Researcher: The target is a DUF2141 domain-containing protein from Sphingomonadaceae: MIGARLLLAALLAAPAADPSGSIEIAVTGVRTAEGRVHVDICPEAHFLKEDCPWSGEAPARIGATVVVVRGVPPGRYAAQGFHDRNGNGKVDRNLIGIPTEGIGFSNDAKIRLGPPKFADAAFDHGPGDQRIAFRLRHMAG

The starting design is an 82-residue minibinder: NREEEYEELKEIVENFIGEAAYLEVKKYDLKDEESRIKAAKNIREKLLKLFEEQKVPEEDQKKFLKLSDELVKELFQEHLNQ

Backbone model:
Amino acid sequence: MIGARLLLAALLAAPAADPSGSIEIAVTGVRTAEGRVHVDICPEAHFLKEDCPWSGEAPARIGATVVVVRGVPPGRYAAQGFHDRNGNGKVDRNLIGIPTEGIGFSNDAKIRLGPPKFADAAFDHGPGDQRIAFRLRHMAG
Amino acid sequence: NREEEYEELKEIVENFIGEAAYLEVKKYDLKDEESRIKAAKNIREKLLKLFEEQKVPEEDQKKFLKLSDELVKELFQEHLNQ
């Protein structure tokens, strides 16, 4: 008597390779429509540096500018953003070293004594799309 | 409106003081009193330049100088307490 055993075809779907959702950032406090708004999404090791692995830009819109950063894997990050009025990709500073363009961080982290700590700006990003917002702070006119 | 202009300027001044203080804490060991005095003087000198650039009215300059003295003291204390 030949008992047919059903092949257990329970191939669990392998977890998708590190899915990467978009982060949509509503950047408020944009004062002029010149240039672009730039946002970096930074793991802790890259926070406050020029080498964050993910970034996005959008043409500046007075009031609010929506920047989309694509391809961000799940993880813990801080967003750092600025209004790049002249399009050079850098935070412009005056001769005494003070930023002349609006800057801001996720969670509306306060800029009291220089940039915030990573922990104050940190947020979690899951596998799907996400929306965050923060306001630019101005230090010069 | 004058009140809105003042509050916007105050925010800029507070942010400026914080950034100027940050540049100073990177240069000096603020456990040393003489270094704190020098750092505060440097911050004040930069703030006076900001007043000129932003054309801050003299009456507001007096208020902001008092704010600066208080805020710099607070920021240095916060730095030393970390």
């Amino acid at each position: 008597m030949i008992g047919a055993r059903l092949l257990l075809a329970a191939l669990l779907a392998a977890p998708a390779a590190d899915p990467s959702g978009s982060i949509e950032i509503a950047v408020t406090g944009v004062r002029t429509a010149e240039g672009r708004v730039h946002v970096d999404i930074c793991p802790e090791a890259h926070f406050l540096k020029e080498d964050c692995p993910w970034s996005g830009e959008a043409p500046a819109r007075i009031g609010a500018t929506v920047v989309v950063v694509r391809g961000v894997p799940p993880g813990r990050y801080a967003a750092q953003g600025f209004h790049d009025r002249n399009g050079n990709g850098k935070v412009d500073r005056n001769l005494i070293g003070i930023p002349t363009e609006g800057i801001g961080f996720s969670n509306d982290a306060k800029i009291r004594l220089g940039p915030p700590k990573f922990a104050d700006a940190a947020f979690d990003h899951g596998p799907g799309d996400q929306r965050i917002a923060f306001r630019l702070r101005h230090m010069a006119g | 409106n004058r009140e809105e202009e003042y509050e916007e300027l105050k925010e800029i001044v507070e942010n400026f003081i914080g950034e100027a203080a940050y540049l100073e804490v990177k240069k000096y060991d603020l456990k040393d009193e003489e270094s704190r005095i020098k750092a505060a003087k440097n911050i004040r000198e930069k703030l006076l330049k900001l007043f000129e650039e932003q054309k801050v009215p003299e009456e507001d300059q007096k208020k902001f100088l008092k704010l600066s003295d208080e805020l710099v003291k607070e920021l240095f204390q916060e730095h030393l307490n970390q």

How does it sit?

Modeller: All the structures and binding outcomes here come from computation rather than experiment. The binder lies mostly against target loops. On its first helix, E11 and E19 form salt bridges with the target's R135 and R93, I12 and N15 meet H138 and M139, F16 and L23 cover the stretch from I96 to I98, and Y22 rests on L113, G114 and P115. From the second helix, K46 touches target I96. On the third, E74 and E78 pair with target R112, while L75 and H79 lie against L113.

Researcher: Each step changes the binder, starting from the baseline, the best design so far. Is the D29→N variant going to bind the target worse?

Modeller: No, about equally, by prediction. This loop position makes no lasting target contact as aspartate or asparagine, so its charge seems to matter little. The baseline stays.

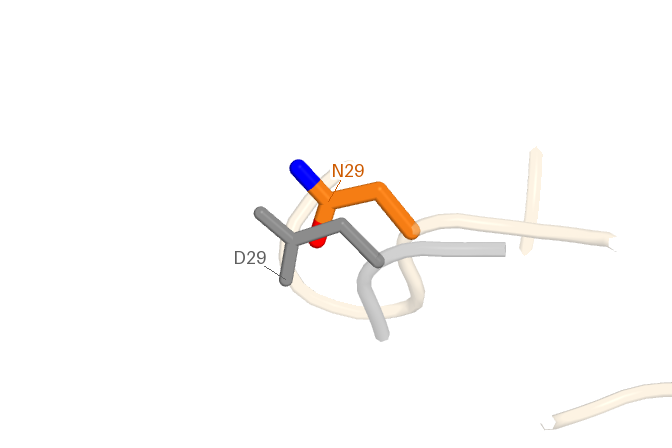
D29→N, with no target residue near enough to draw; close-ups show old side chains in gray, new ones in orange and target residues in blue. The close-ups each come from a single predicted structure, whose polar contacts are dashed; the description keeps to bonds found in a majority of the models.

Researcher: True or false: E78→K would cost the binder some of its binding.

Modeller: True, much of the predicted binding is lost. Glutamate on the third helix pairs with target R112, whereas lysine finds no stable partner. The replacement removes a salt bridge and probably sets like charges near each other. E78 stays.

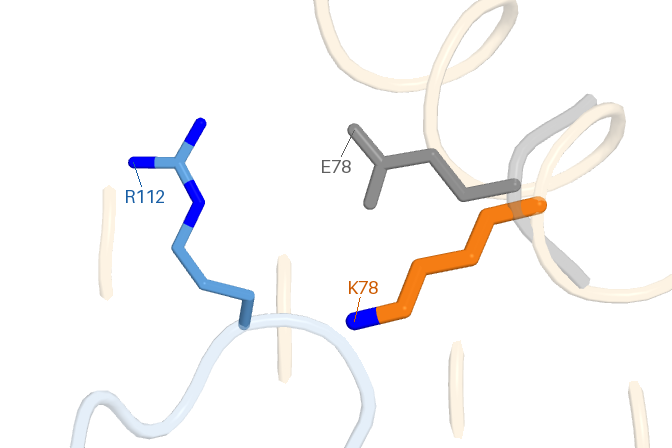
E78→K beside target R112.

Researcher: How's binding affected by N15→H?

Modeller: Negatively, in the model. Asparagine on the first helix hydrogen-bonds to the backbone of target H138 and touches M139. Histidine lies against R137 and M139 but loses that bond, and a new contact between binder F16 and M139 doesn't compensate. The small amide probably suits the backbone's geometry better, and it remains.

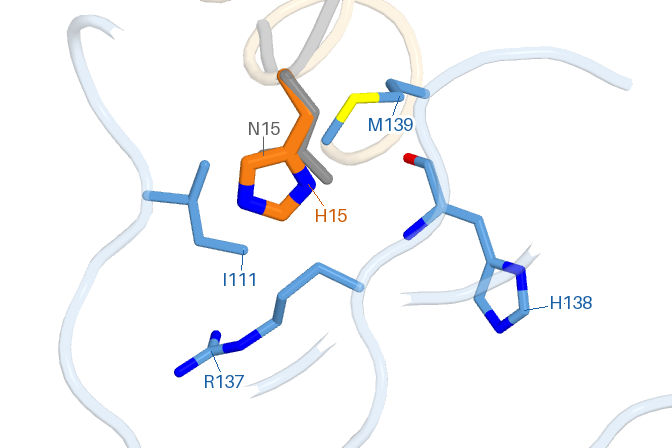
N15→H with target I111, R137, H138 and M139.

Researcher: Is the Y22→V variant going to bind worse?

Modeller: Yes, it is predicted to be far worse. Tyrosine spreads its ring over target L113, G114 and P115, a surface that short, branched valine may cover poorly. The variant can't be placed reliably on the target, so that explanation is tentative. Y22 stays.

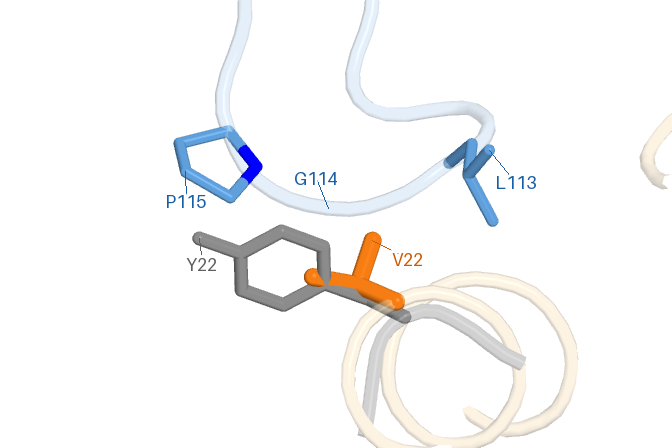
Y22→V, overlaid on the baseline pose, with target L113, G114 and P115.

Researcher: True or false: L75→F would weaken binding.

Modeller: True, computed binding falls. Leucine and phenylalanine both reach from the third helix to target R112 and L113, so the contacts don't explain the drop. The larger, rigid ring may simply fit less well. Leucine is kept.

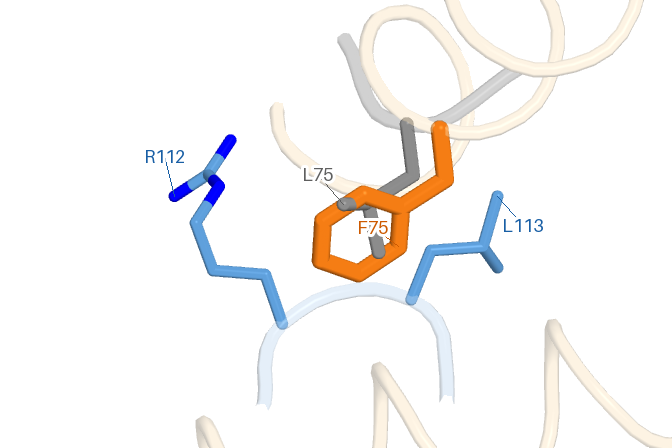
L75→F next to target R112 and L113.

Researcher: What does Y22→F do to binding?

Modeller: It lowers predicted binding sharply, and the baseline stands. Phenylalanine retains the ring that meets target L113, G114 and P115, yet the variant has no trustworthy bound position. That points to the missing hydroxyl, although tyrosine shows no steady hydrogen bond to the target that would explain it.

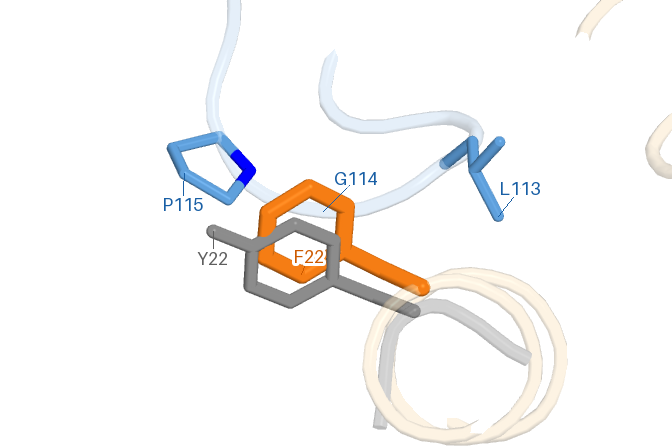
Y22→F, superimposed on the baseline pose, with target L113, G114 and P115.

Researcher: Is the K46→A variant going to bind worse?

Modeller: No, better, according to the prediction, and it becomes the baseline. Lysine on the second helix leans on target I96, which alanine only grazes. Binder F16 also loses I96, and E19 loses its salt bridge to target R93, so the contacts don't account for the gain. Perhaps a long, charged side chain is unwelcome beside that hydrophobic residue.

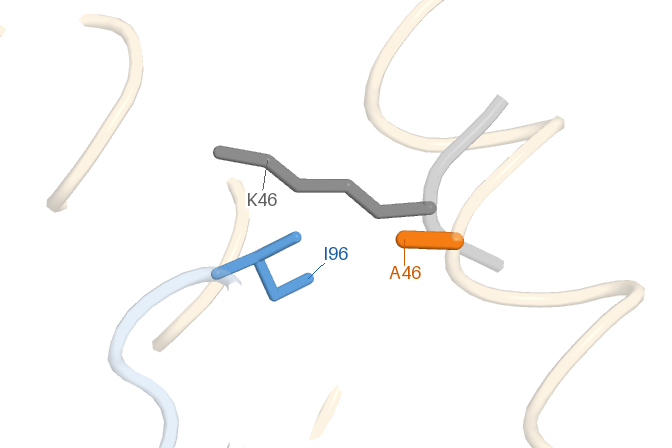
K46→A near target I96.

Researcher: True or false: D29→N would cost this new baseline some binding.

Modeller: False; predicted binding is retained. Again, neither loop residue engages the target. With nothing gained, D29 remains.

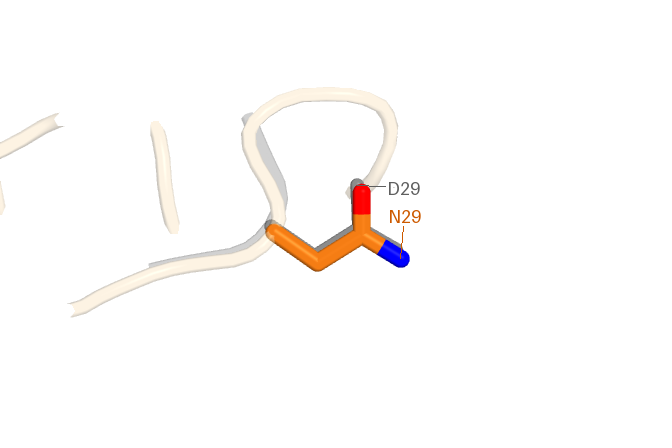
D29→N, with no target residue within drawing range.

Researcher: How's binding affected by L75→I?

Modeller: Very negatively, in the prediction. Leucine touches target R112 and L113, while isoleucine keeps only L113. They are the same size, but isoleucine branches nearer the backbone and is less at home in a helix. Since phenylalanine also falls short, the site seems to want leucine's particular shape. L75 stays.

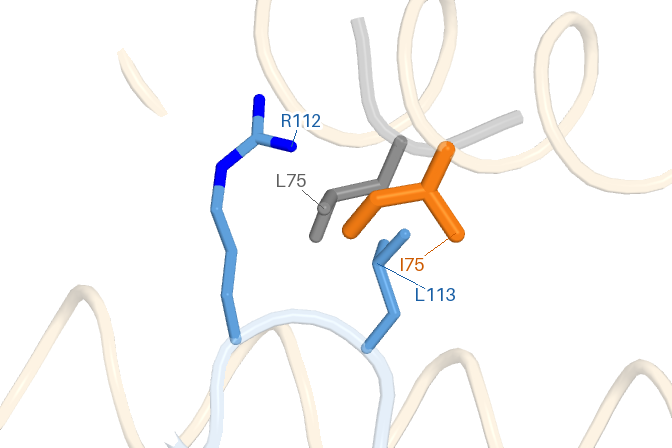
L75→I next to target R112 and L113.

Researcher: Will the E11→W variant bind worse?

Modeller: Yes, far worse, as modelled. Glutamate on the first helix forms a salt bridge with target R135, and tryptophan trades that charge for a bulky ring. Either change could be responsible, and the variant's placement is too uncertain to tell. E11 is retained.

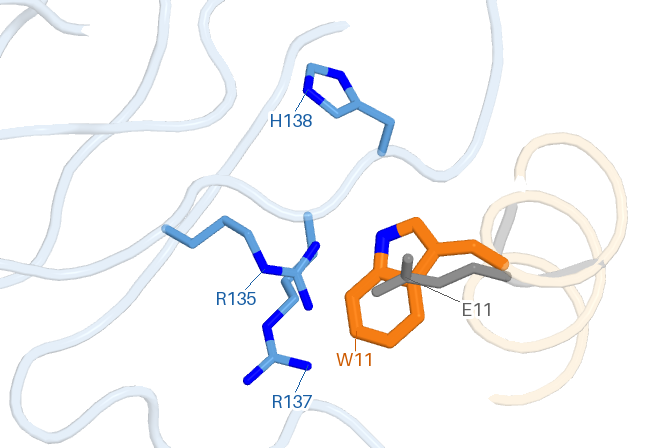
E11→W, laid over the baseline pose, with target R135, R137 and H138.

Researcher: True or false: A46→V would give up some binding.

Modeller: False; expected binding holds about level. Valine restores the contact with target I96 that alanine barely makes, without a clear benefit. Touching I96 from here seems to count for less than being rid of lysine. The baseline keeps alanine.

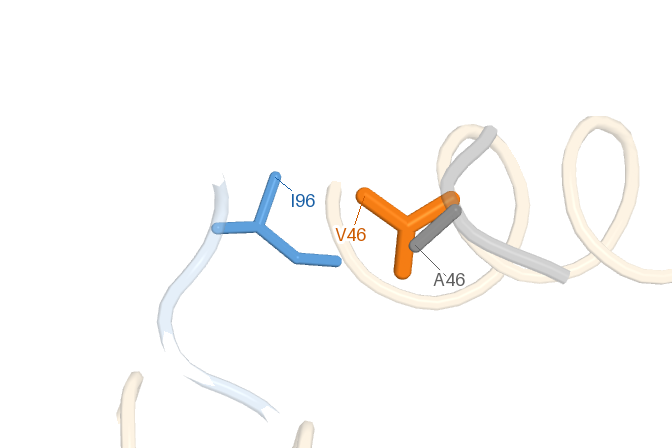
A46→V near target I96.

Researcher: How's binding affected by L23→Q?

Modeller: It isn't, really, in the model. Leucine on the first helix rests against target G97. Glutamine does too, and adds a hydrogen bond to the G97 backbone. The cost of drawing an amide away from water may cancel what that bond earns. L23 stays.

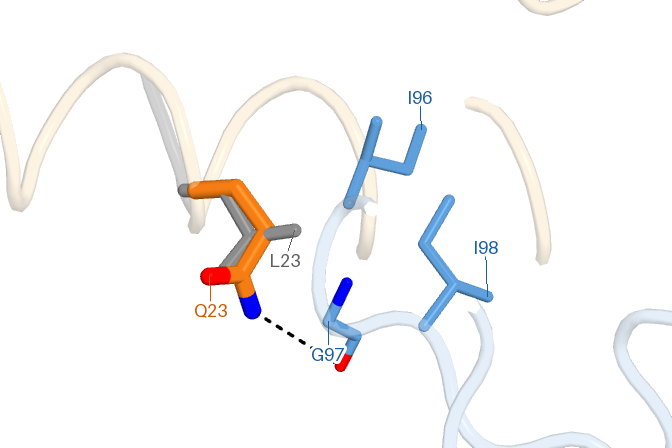
L23→Q with target I96, G97 and I98.

Researcher: Is the Y22→G variant going to bind worse?

Modeller: Yes, predicted binding is worse, so tyrosine remains. Glycine hardly reaches target L113 and G114 and loses P115. However, binder G18 gains a backbone-to-backbone hydrogen bond with G114, and E19 picks up target I111. Removing the side chain may let the helix settle closer, which could explain why glycine costs less than valine or phenylalanine.

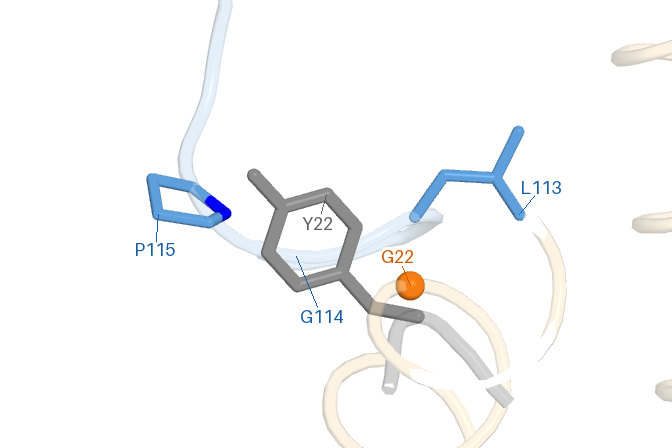
Y22→G with target L113, G114 and P115.

Researcher: True or false: F16→L would cost some binding.

Modeller: False; computed binding is about the same. Phenylalanine on the first helix contacts target I98 and M139, and leucine keeps only I98. Meanwhile, binder E11 gains a salt bridge to target R137, and E19 regains R93, possibly offsetting the loss. A smaller hydrophobic residue appears adequate, but the baseline keeps F16.

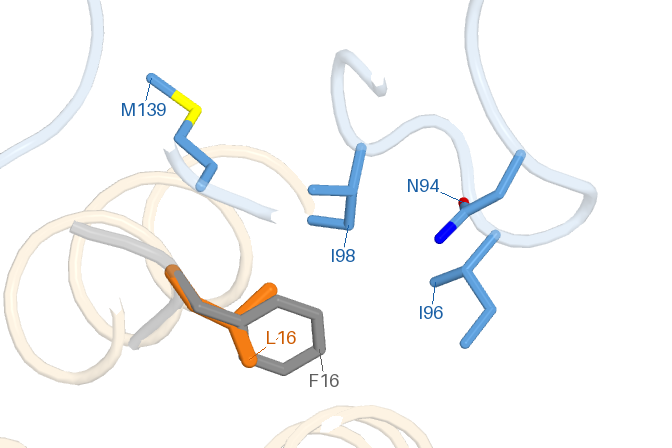
F16→L among target N94, I96, I98 and M139.

Researcher: How's binding affected by I12→E?

Modeller: Positively, by prediction, and this replacement joins A46 in the baseline. Isoleucine on the first helix lies against target H138 and M139. Glutamate keeps H138, exchanges M139 for A140, and forms a salt bridge with R31, while its backbone hydrogen-bonds to that of A140. Binder E8 now pairs with R31 too, E11 with R137, and N15 touches I111. An acid probably suits this arginine-rich region, though the gain may be spread over several of these contacts.

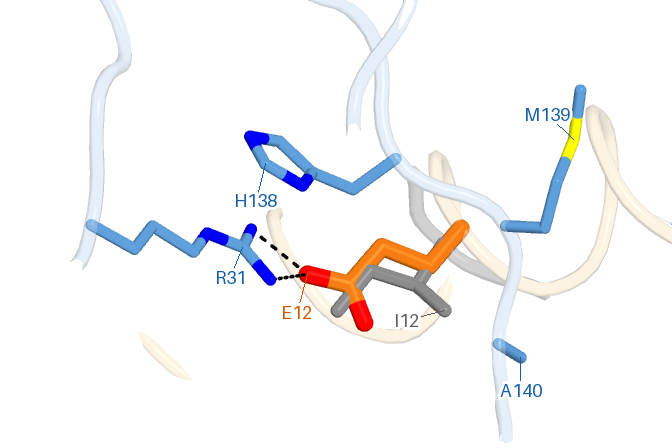
I12→E with target R31, H138, M139 and A140.

Researcher: Is the G18→N variant going to bind worse?

Modeller: Yes, the model has it much worse. Glycine on the first helix just brushes target R112, L113 and G114. Asparagine presses on R112, while binder N15 loses target I111 and binder Q54 loses G141. The added side chain probably blocks a close approach, so G18 stays.

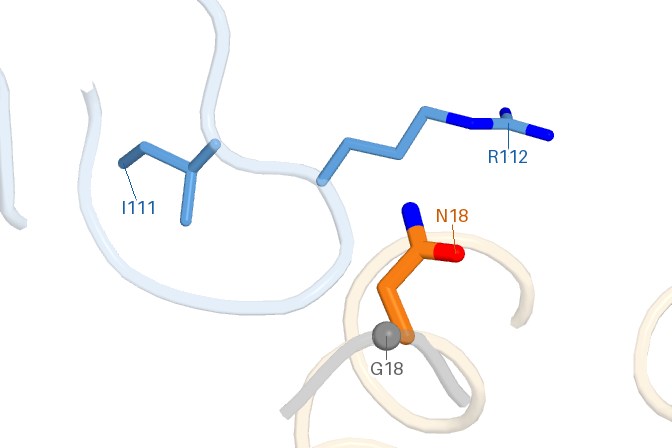
G18→N beside target I111 and R112.

Researcher: True or false: I43→V would reduce binding.

Modeller: False; predicted binding is essentially unchanged. Neither residue holds a target contact from this spot on the second helix, and trimming a methyl group seems harmless. The baseline keeps I43.

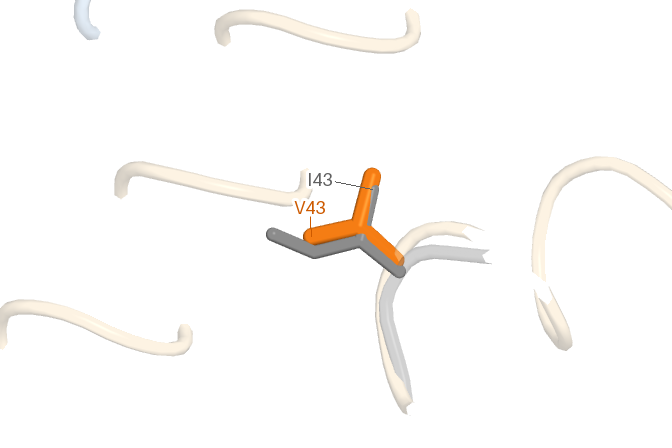
I43→V, with no target residue close enough to show.

Researcher: How does binding respond to E8→W?

Modeller: Negatively, as computed. Glutamate on the first helix forms a salt bridge with target R31, whereas tryptophan only rests against it. Farther along, binder V25 loses target L113, so the bulky ring may shift the way the helix sits. E8 is kept.

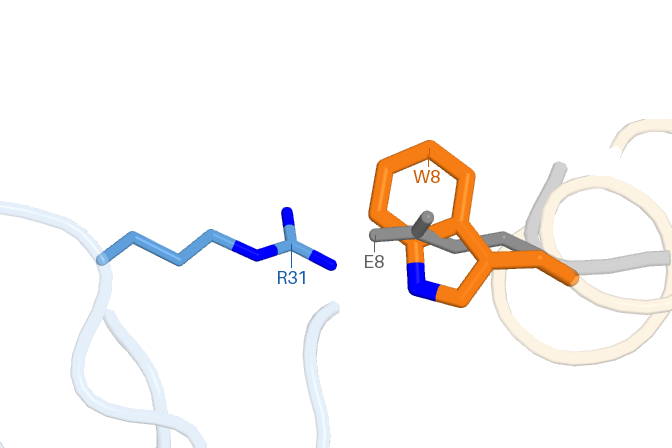
E8→W beside target R31.

Researcher: Is the E8→D variant going to bind worse?

Modeller: No, about equally, in the prediction. The shorter aspartate keeps the negative charge but has no lasting contact with target R31. That salt bridge therefore looks dispensable, and tryptophan's penalty more likely reflects its bulk or lack of charge. The baseline is unchanged.

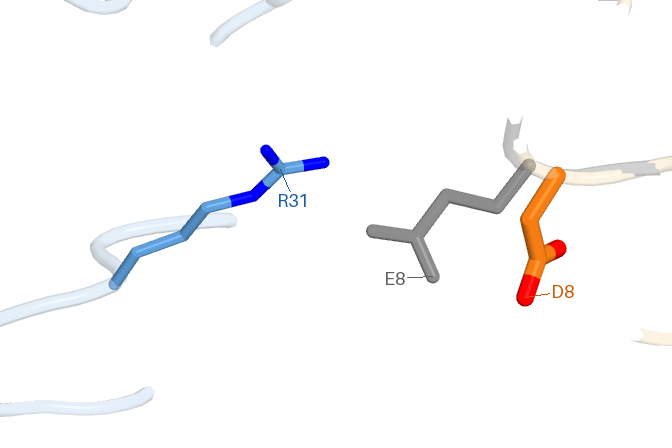
E8→D beside target R31.

Researcher: Which design comes out best overall?

Modeller: The one carrying K46→A and I12→E. Its predicted binding is far better than the start's, and its interface is modelled with confidence. Its sequence is: NREEEYEELKEEVENFIGEAAYLEVKKYDLKDEESRIKAAKNIREALLKLFEEQKVPEEDQKKFLKLSDELVKELFQEHLNQ

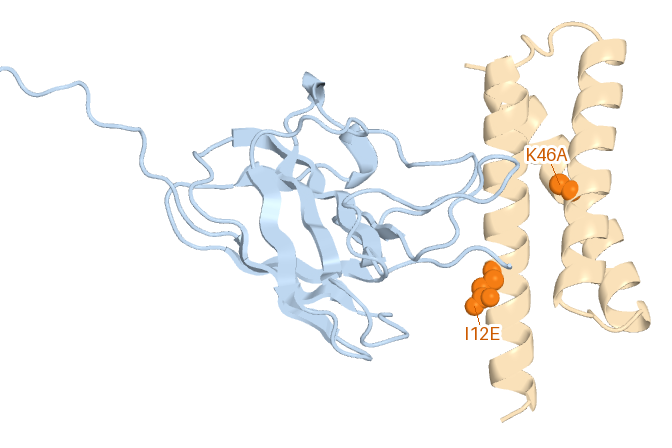
The final complex, with the target in pale blue, the binder in pale orange and the side chains that differ from the start as orange spheres.

Researcher: What does this target want from a binder?

Modeller: The predictions favor acids facing its arginines. The binder's E12 pairs with R31, E11 with R135 and R137, and E78 with R112. E19 and E74 also bridge to R93 and R112 in the final model, though no step tests them directly.

Around the target loop from I111 to P115, the predictions favor specific shapes on the binder: tyrosine at 22, leucine at 75 and glycine at 18. Even the conservative Y22→F and L75→I carry large predicted costs. Asparagine is preferred at 15, where it bonds to the backbone of target H138, and a small, uncharged residue at 46, beside target I96. There is more freedom at binder positions 16 and 23, which accept leucine and glutamine respectively, and at 29 and 43, away from the interface.

The predictions argue against lysine at 46 or 78, tryptophan at 8 or 11, and crowding position 18. They also give little reason to add contacts for their own sake, since neither valine's packing at 46 nor glutamine's hydrogen bond at 23 improves expected binding.